Side-chain replacements in a nanobody against a heavy metal-associated domain protein

The target is a heavy metal-associated domain protein from Eubacteriales.

Target sequence: MASADTMGEVMIVSKQSAYFKVPGLDGKHEIKKIKQGLDEIPGVLSVSANGQKDQVAVDYDSSGTNVSAIEKHLRNIGVDAQLISNQDHIM

Starting nanobody sequence: QVQLVESGGALVQPGGSLRLSCAASGFTSSRIYERWYRQAPGKEREWVAGMFVGLGSTSYEDSVKGRFTISRDDARNTVYLQMNSLKPEDTAVYYCNVYSGTNYWGQGTQVTVSS

Structure prediction before any mutation:
Amino acid sequence: MASADTMGEVMIVSKQSAYFKVPGLDGKHEIKKIKQGLDEIPGVLSVSANGQKDQVAVDYDSSGTNVSAIEKHLRNIGVDAQLISNQDHIM
Amino acid sequence: QVQLVESGGALVQPGGSLRLSCAASGFTSSRIYERWYRQAPGKEREWVAGMFVGLGSTSYEDSVKGRFTISRDDARNTVYLQMNSLKPEDTAVYYCNVYSGTNYWGQGTQVTVSS
């Protein structure tokens, strides 16, 4: 009774990007620790950081996680993070 | 008034160990990041180790990883740096740093590793 359109393997295309200001970080190792922690969240697709702007960008699959879960994770790892924006990407 | 006071610096032989302490007082906001820096004569101050206080996550500069350990005792408001397998290149003034909305610095403690 399975149809040809059983979508268990369909790529999720609901990509969003959350941008955070994370002031007070110093050094590449602190930034790397943040990126490593965020990469562990199911649904996170990629993490990038701009140290000159004190910004961290998280691309995520909105069907797998959400900005609130990402914020909670940042708070749990102890960083001083503030959401700047959350942008929907057309894929 | 926020104060950070480092102690524990000494003269030790290569391969020796020291524990540095940083006693913190006067903070009215949460301490978010706690770190150790060091400065050797004629060099710029460098980040050595850091802690994200919330979960206690730690990071280390590559040259000290596996030899140095940052830790804290919340009841005593004190940050520690355990330094093992000390080398002459670890010779420096060690500074405590705390981020709590802005950066606070101690006055430093001298570590000298020499035969």

All structures and outcomes described here are computational predictions, and none has been confirmed by experiment.

Trial 1. The starting nanobody, as the first incumbent, receives Y33W in CDR1 and G54V in CDR2, and predicted affinity is far lower. Binder Y33 originally rests against target G24, L25 and V79, while binder G54 only grazes target N76 and G78. The variant cannot be placed reliably on the target, and this pairing does not separate the effects of its replacements.

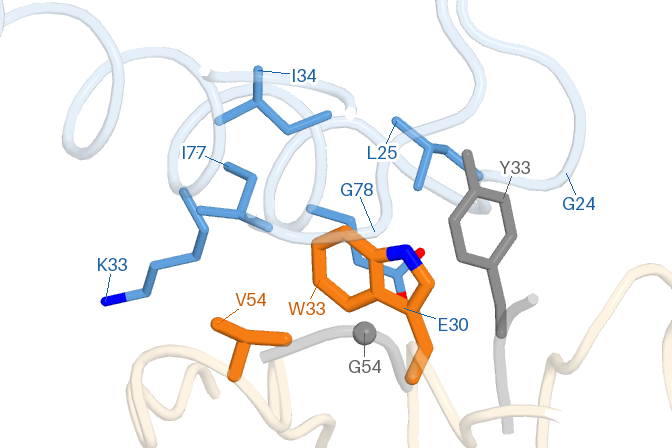
Y33W and G54V near target G24, L25, I77 and G78, with old side chains in gray, new ones in orange and target residues in blue. The close-ups each come from a single predicted structure, whose polar contacts are dashed; the text follows the consensus of the predictions, so the two can differ.

Trial 2. Combining Y33W with F52L in CDR2 is predicted to diminish binding greatly. In the incumbent, F52 lies against target L25, E30, K33, I34 and V79, sharing a hydrophobic patch with binder Y33. Leucine might cover that patch less fully, but the variant has no dependable binding geometry, and the loss cannot be assigned to F52L.

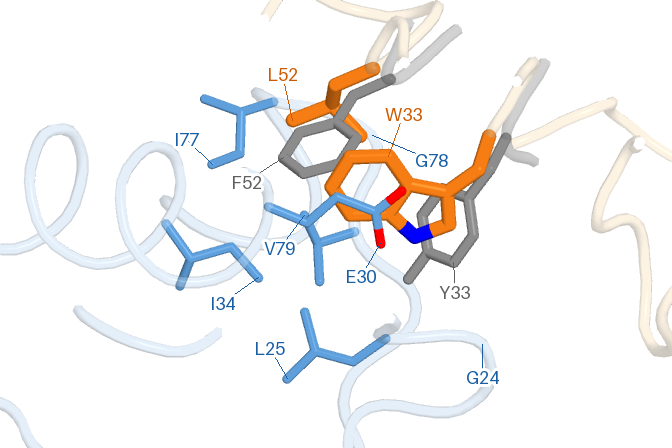
Y33W and F52L with target G24, L25, E30, I34 and V79.

Trial 3. With Y33W and the CDR2 replacement T58P, predicted affinity is again far lower. Binder T58 makes a backbone hydrogen bond to target K33, and what proline does in its place is unclear because the modelled complex is uncertain. The recurrence of Y33W in the trials so far casts suspicion on the tryptophan.

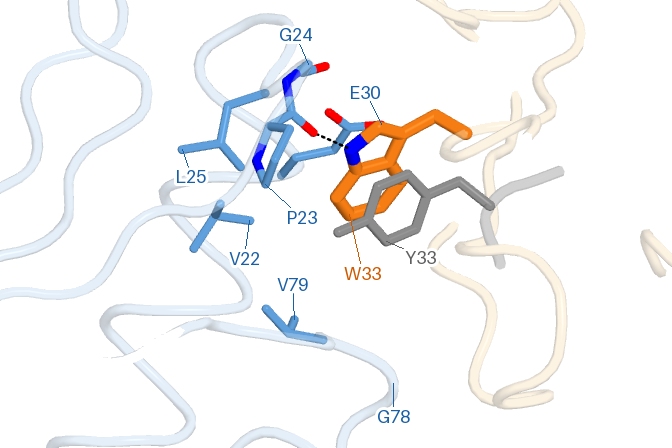
Y33W beside target P23, G24, L25 and V79.

Trial 4. The single replacement Y99R, in CDR3, gives a much lower predicted affinity. The incumbent's tyrosine lies against P23 and G24 in a target loop, whereas the arginine variant finds no convincing placement. An aromatic ring plausibly suits the shallow surface of proline and glycine better than a flexible, charged chain does.

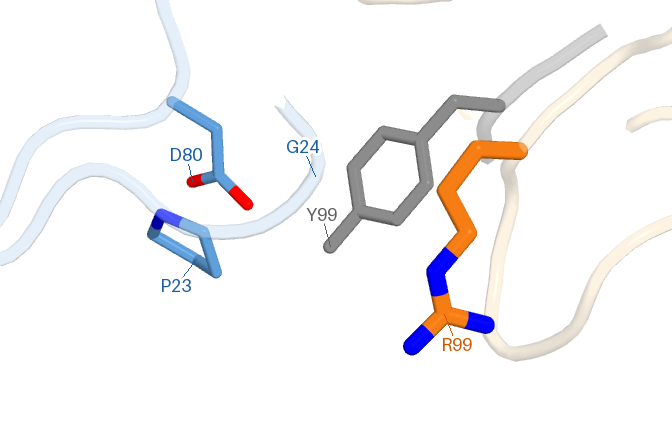
Y99R, overlaid on the incumbent's pose, with target P23, G24 and D80.

Trial 5. Y33W alone is predicted to diminish binding sharply. The tyrosine's contacts with target G24, L25 and V79 give way to an ill-defined complex, so this replacement could by itself account for the losses in trials 1 to 3. Aromatic character is evidently not enough, and the site probably depends on the size and shape of tyrosine, perhaps also on its hydroxyl.

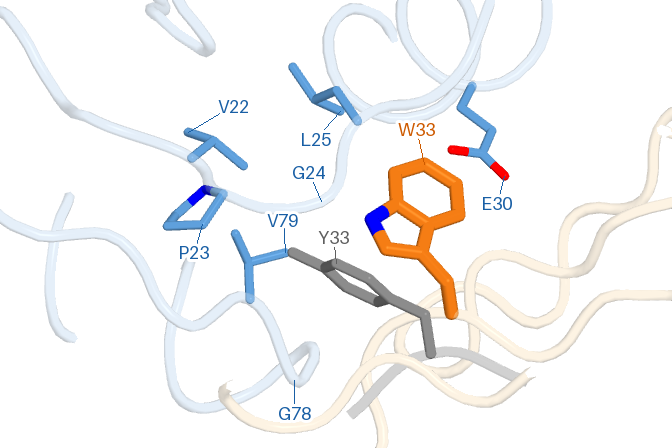
Y33W among target G24, L25, G78 and V79.

Trial 6. Predicted affinity is far lower when R35Q in CDR1 accompanies T58Y. Binder R35 forms a salt bridge with target E30 and a hydrogen bond to the backbone of target G24, while the backbone bond from binder T58 engages target K33. The new contacts cannot be established. Glutamine is shorter than arginine and too neutral to keep the salt bridge, a likely cost, although T58Y may also contribute.

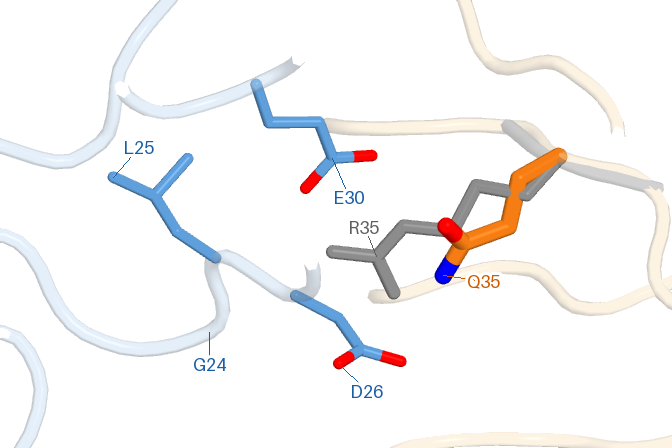
R35Q, superimposed on the incumbent's pose, with target G24, D26 and E30.

Trial 7. The CDR2 replacements G50K and S59W together lower predicted affinity by a wide margin. Binder G50 makes only marginal contact with target E30, and binder S59 sits against target H29 in the same helix. Large side chains could crowd this helix, outweighing any attraction between lysine and glutamate, but there is no trustworthy model of the variant complex to confirm this.

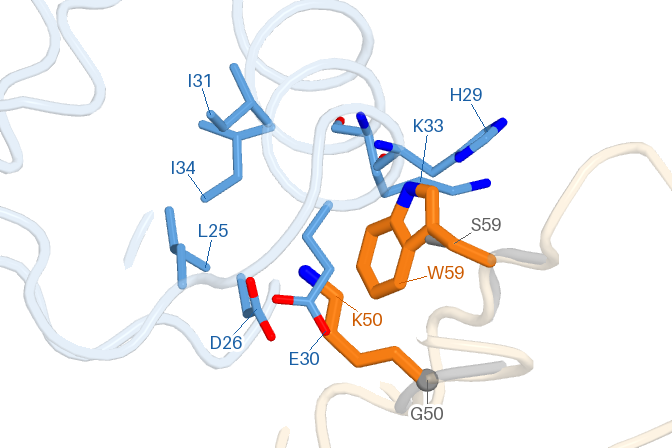
G50K and S59W, placed on the incumbent's pose, with target H29, E30 and K33.

Trial 8. For T58W on its own, predicted affinity is lower. The incumbent's hydrogen bond from this position to target K33 involves the backbone and need not depend on threonine, so the contacts do not readily explain the result. The variant's placement is uncertain, and disturbance of the surrounding CDR2 by the bulky indole is only a possibility.

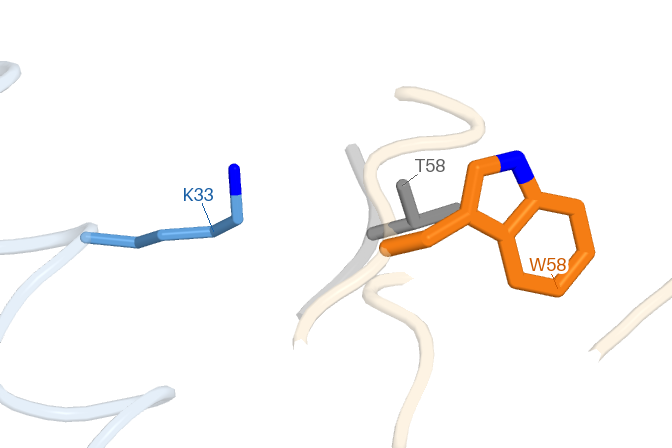
T58W beside target K33.

Trial 9. Pairing S59Y with Y99A is predicted to diminish binding severely. Alanine removes the ring that covers target P23 and G24, while tyrosine adds bulk where the binder's serine meets target H29. No reliable complex emerges. Either replacement could be responsible, though the result agrees with the sensitivity of binder Y99 seen in trial 4.

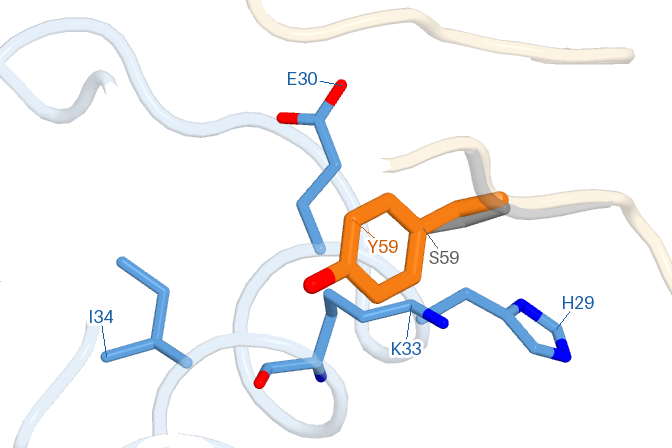
S59Y, overlaid on the incumbent's pose, with target H29, E30 and K33.

Trial 10. S59L and Y99W are introduced together, and predicted affinity is much lower, leaving the starting design as the incumbent. The variant is too poorly positioned to show what becomes of the serine's contact with target H29 or the tyrosine's with target P23 and G24. Tryptophan may fit that loop badly, but the accompanying leucine prevents a firm conclusion.

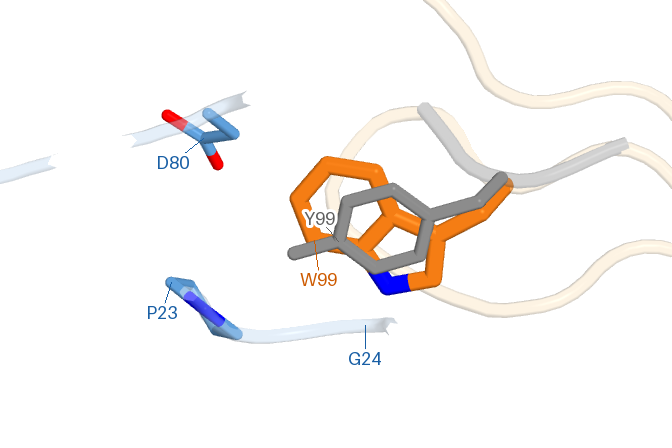
Y99W, superimposed on the incumbent's pose, with target P23, G24 and D80.

Trial 11. With G54V and T58P, predicted affinity is higher, and both replacements pass into the new incumbent. Where glycine only skirted target N76 and G78, binder V54 settles against target I77 and G78. Binder P58 gives up the backbone hydrogen bond to target K33 and scarcely reaches that residue, but binder S57 gains a hydrogen bond to it. Binder D62 also loses its hydrogen bond to target H29. Added nonpolar contact and a stiffer CDR2 are both plausible causes, and neither is isolated. Each replacement appeared earlier alongside Y33W, which probably masked any benefit.

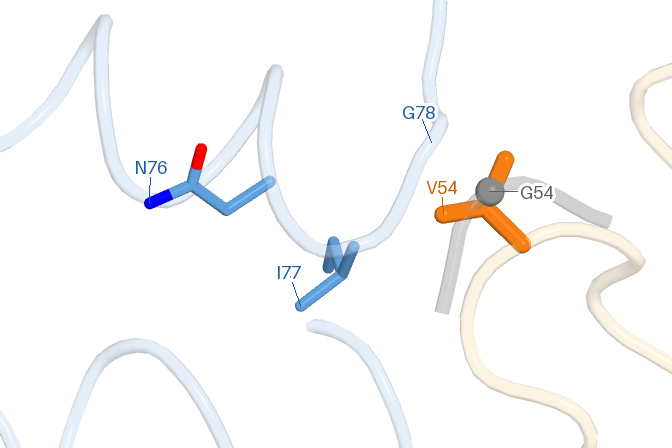
G54V beside target N76, I77 and G78.

Trial 12. R35N, made alone in the new incumbent, is predicted to diminish binding greatly. The variant has no well-defined position on the target. Asparagine cannot form the salt bridge with target E30 and is probably too short to reach the backbone of target G24. Together with trial 6, this suggests that the site needs the charge and reach of arginine, for which a polar amide is a poor substitute.

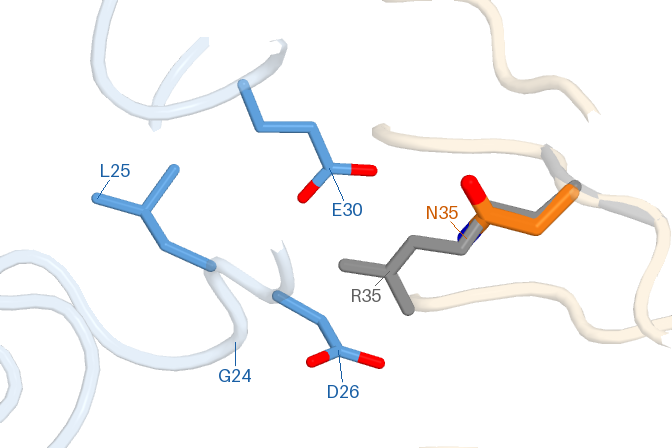
R35N, placed on the incumbent's pose, with target G24, D26 and E30.

Trial 13. The reversion V54G, combined with S59R, yields a far lower predicted affinity. Glycine removes the side chain lying against target I77 and G78. Arginine brings bulk and positive charge to the serine's site by target H29, where nearby target K33 might repel it. The variant's contacts are unresolved, as is each replacement's share of the loss.

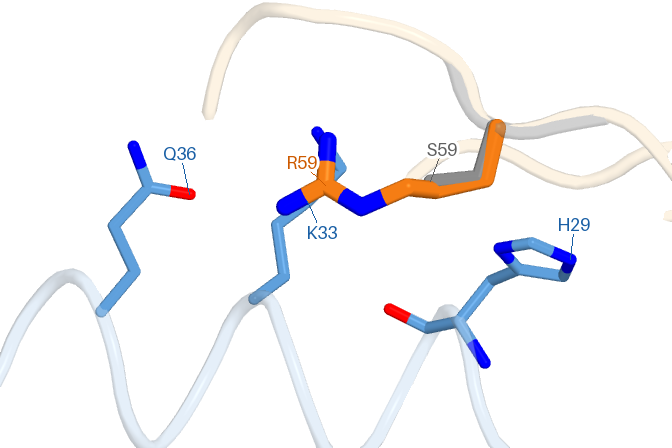
S59R, overlaid on the incumbent's pose, with target H29, K33 and Q36.

Trial 14. I32L in CDR1 is predicted to boost binding, and it joins G54V and T58P in the incumbent. Leucine rests against target D80, as isoleucine did, and the new contacts arise elsewhere. Binder Y33 gains a hydrogen bond to the backbone of target D80, binder W47 comes against target D26, and binder S59 forms a hydrogen bond to target K33. Moving the side-chain branch away from the backbone may let the nanobody seat itself slightly differently.

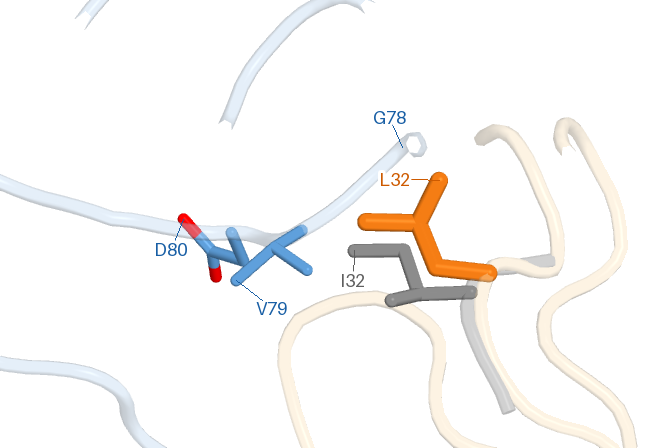
I32L with target G78, V79 and D80.

Trial 15. Predicted affinity is far lower after V54E. The incumbent's valine contacts target I77 and G78, whereas the glutamate variant cannot be positioned with confidence. Bringing a carboxylate against this largely nonpolar spot would probably cost it water without supplying a compensating partner, a penalty that neither glycine nor valine incurs.

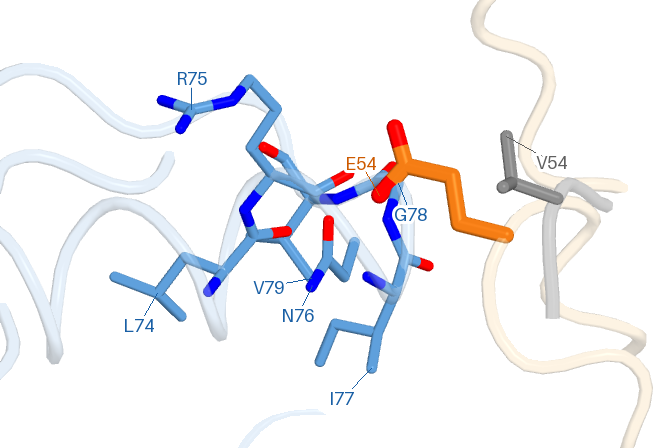
V54E, superimposed on the incumbent's pose, with target N76, I77 and G78.

Trial 16. Y33D is predicted to diminish binding sharply. The incumbent's tyrosine covers target G24, L25 and V79 and hydrogen-bonds to the backbone of target D80, while no credible arrangement emerges for aspartate. A short, charged side chain is unlikely to fill either role. Since tryptophan also fares poorly, the preference appears to be for the particular fit of tyrosine.

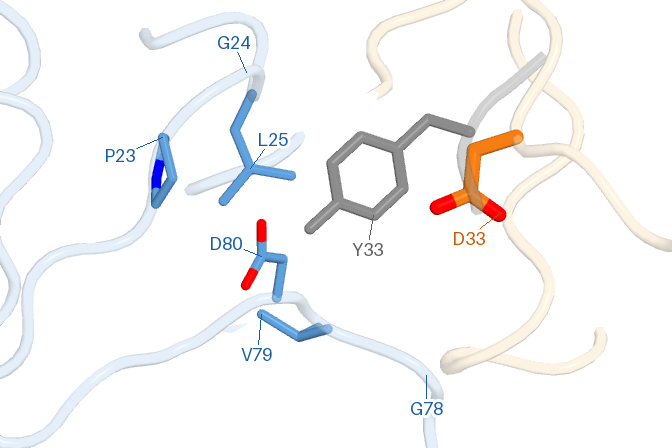
Y33D, placed on the incumbent's pose, with target G24, L25, V79 and D80.

The best design overall is that of trial 14, carrying I32L, G54V and T58P. Its predicted affinity is far higher than that of the starting nanobody, and its interface is modelled with moderate confidence.

Final sequence: QVQLVESGGALVQPGGSLRLSCAASGFTSSRLYERWYRQAPGKEREWVAGMFVVLGSPSYEDSVKGRFTISRDDARNTVYLQMNSLKPEDTAVYYCNVYSGTNYWGQGTQVTVSS

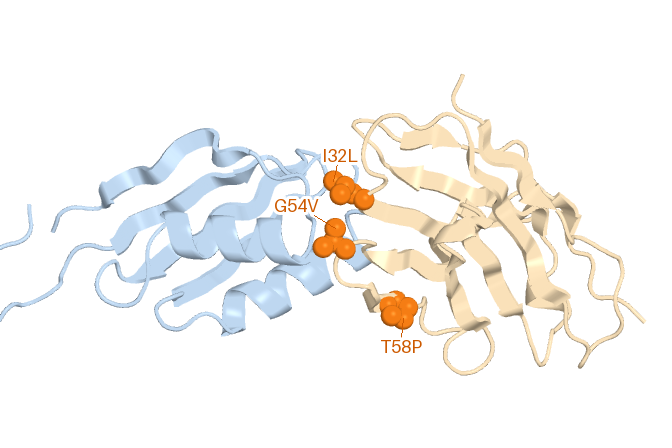
The whole final complex, with the target in pale blue, the binder in pale orange and the side chains from I32L, G54V and T58P as orange spheres.

The predictions favor a binder that preserves Y33, R35 and Y99, since every single replacement tried at these positions greatly lowers predicted affinity. Tyrosine at 33 covers target G24, L25 and V79 and bonds to the backbone of target D80. Arginine at 35 supplies a long, positive side chain linking target E30 and G24. Tyrosine at 99 lies over target P23 and G24 and, in the final design, also hydrogen-bonds to target D80. Around them, binder F52 and L55 meet hydrophobic target residues, and framework Y37 and W47 hydrogen-bond to target D26 and E30 respectively, although none of these binder residues is tested alone.

The favored changes are modest ones beside this core: leucine at binder position 32, and a small hydrophobic valine at 54, against target I77, in combination with proline at 58. Serines at binder positions 57 and 59 then provide hydrogen bonds to target K33. The predictions disfavor tryptophan or aspartate at binder position 33, a neutral amide at 35, glutamate at 54, tryptophan at 58 and arginine at 99. Larger side chains at 50 and 59 also warrant caution, though they are tried only alongside other replacements.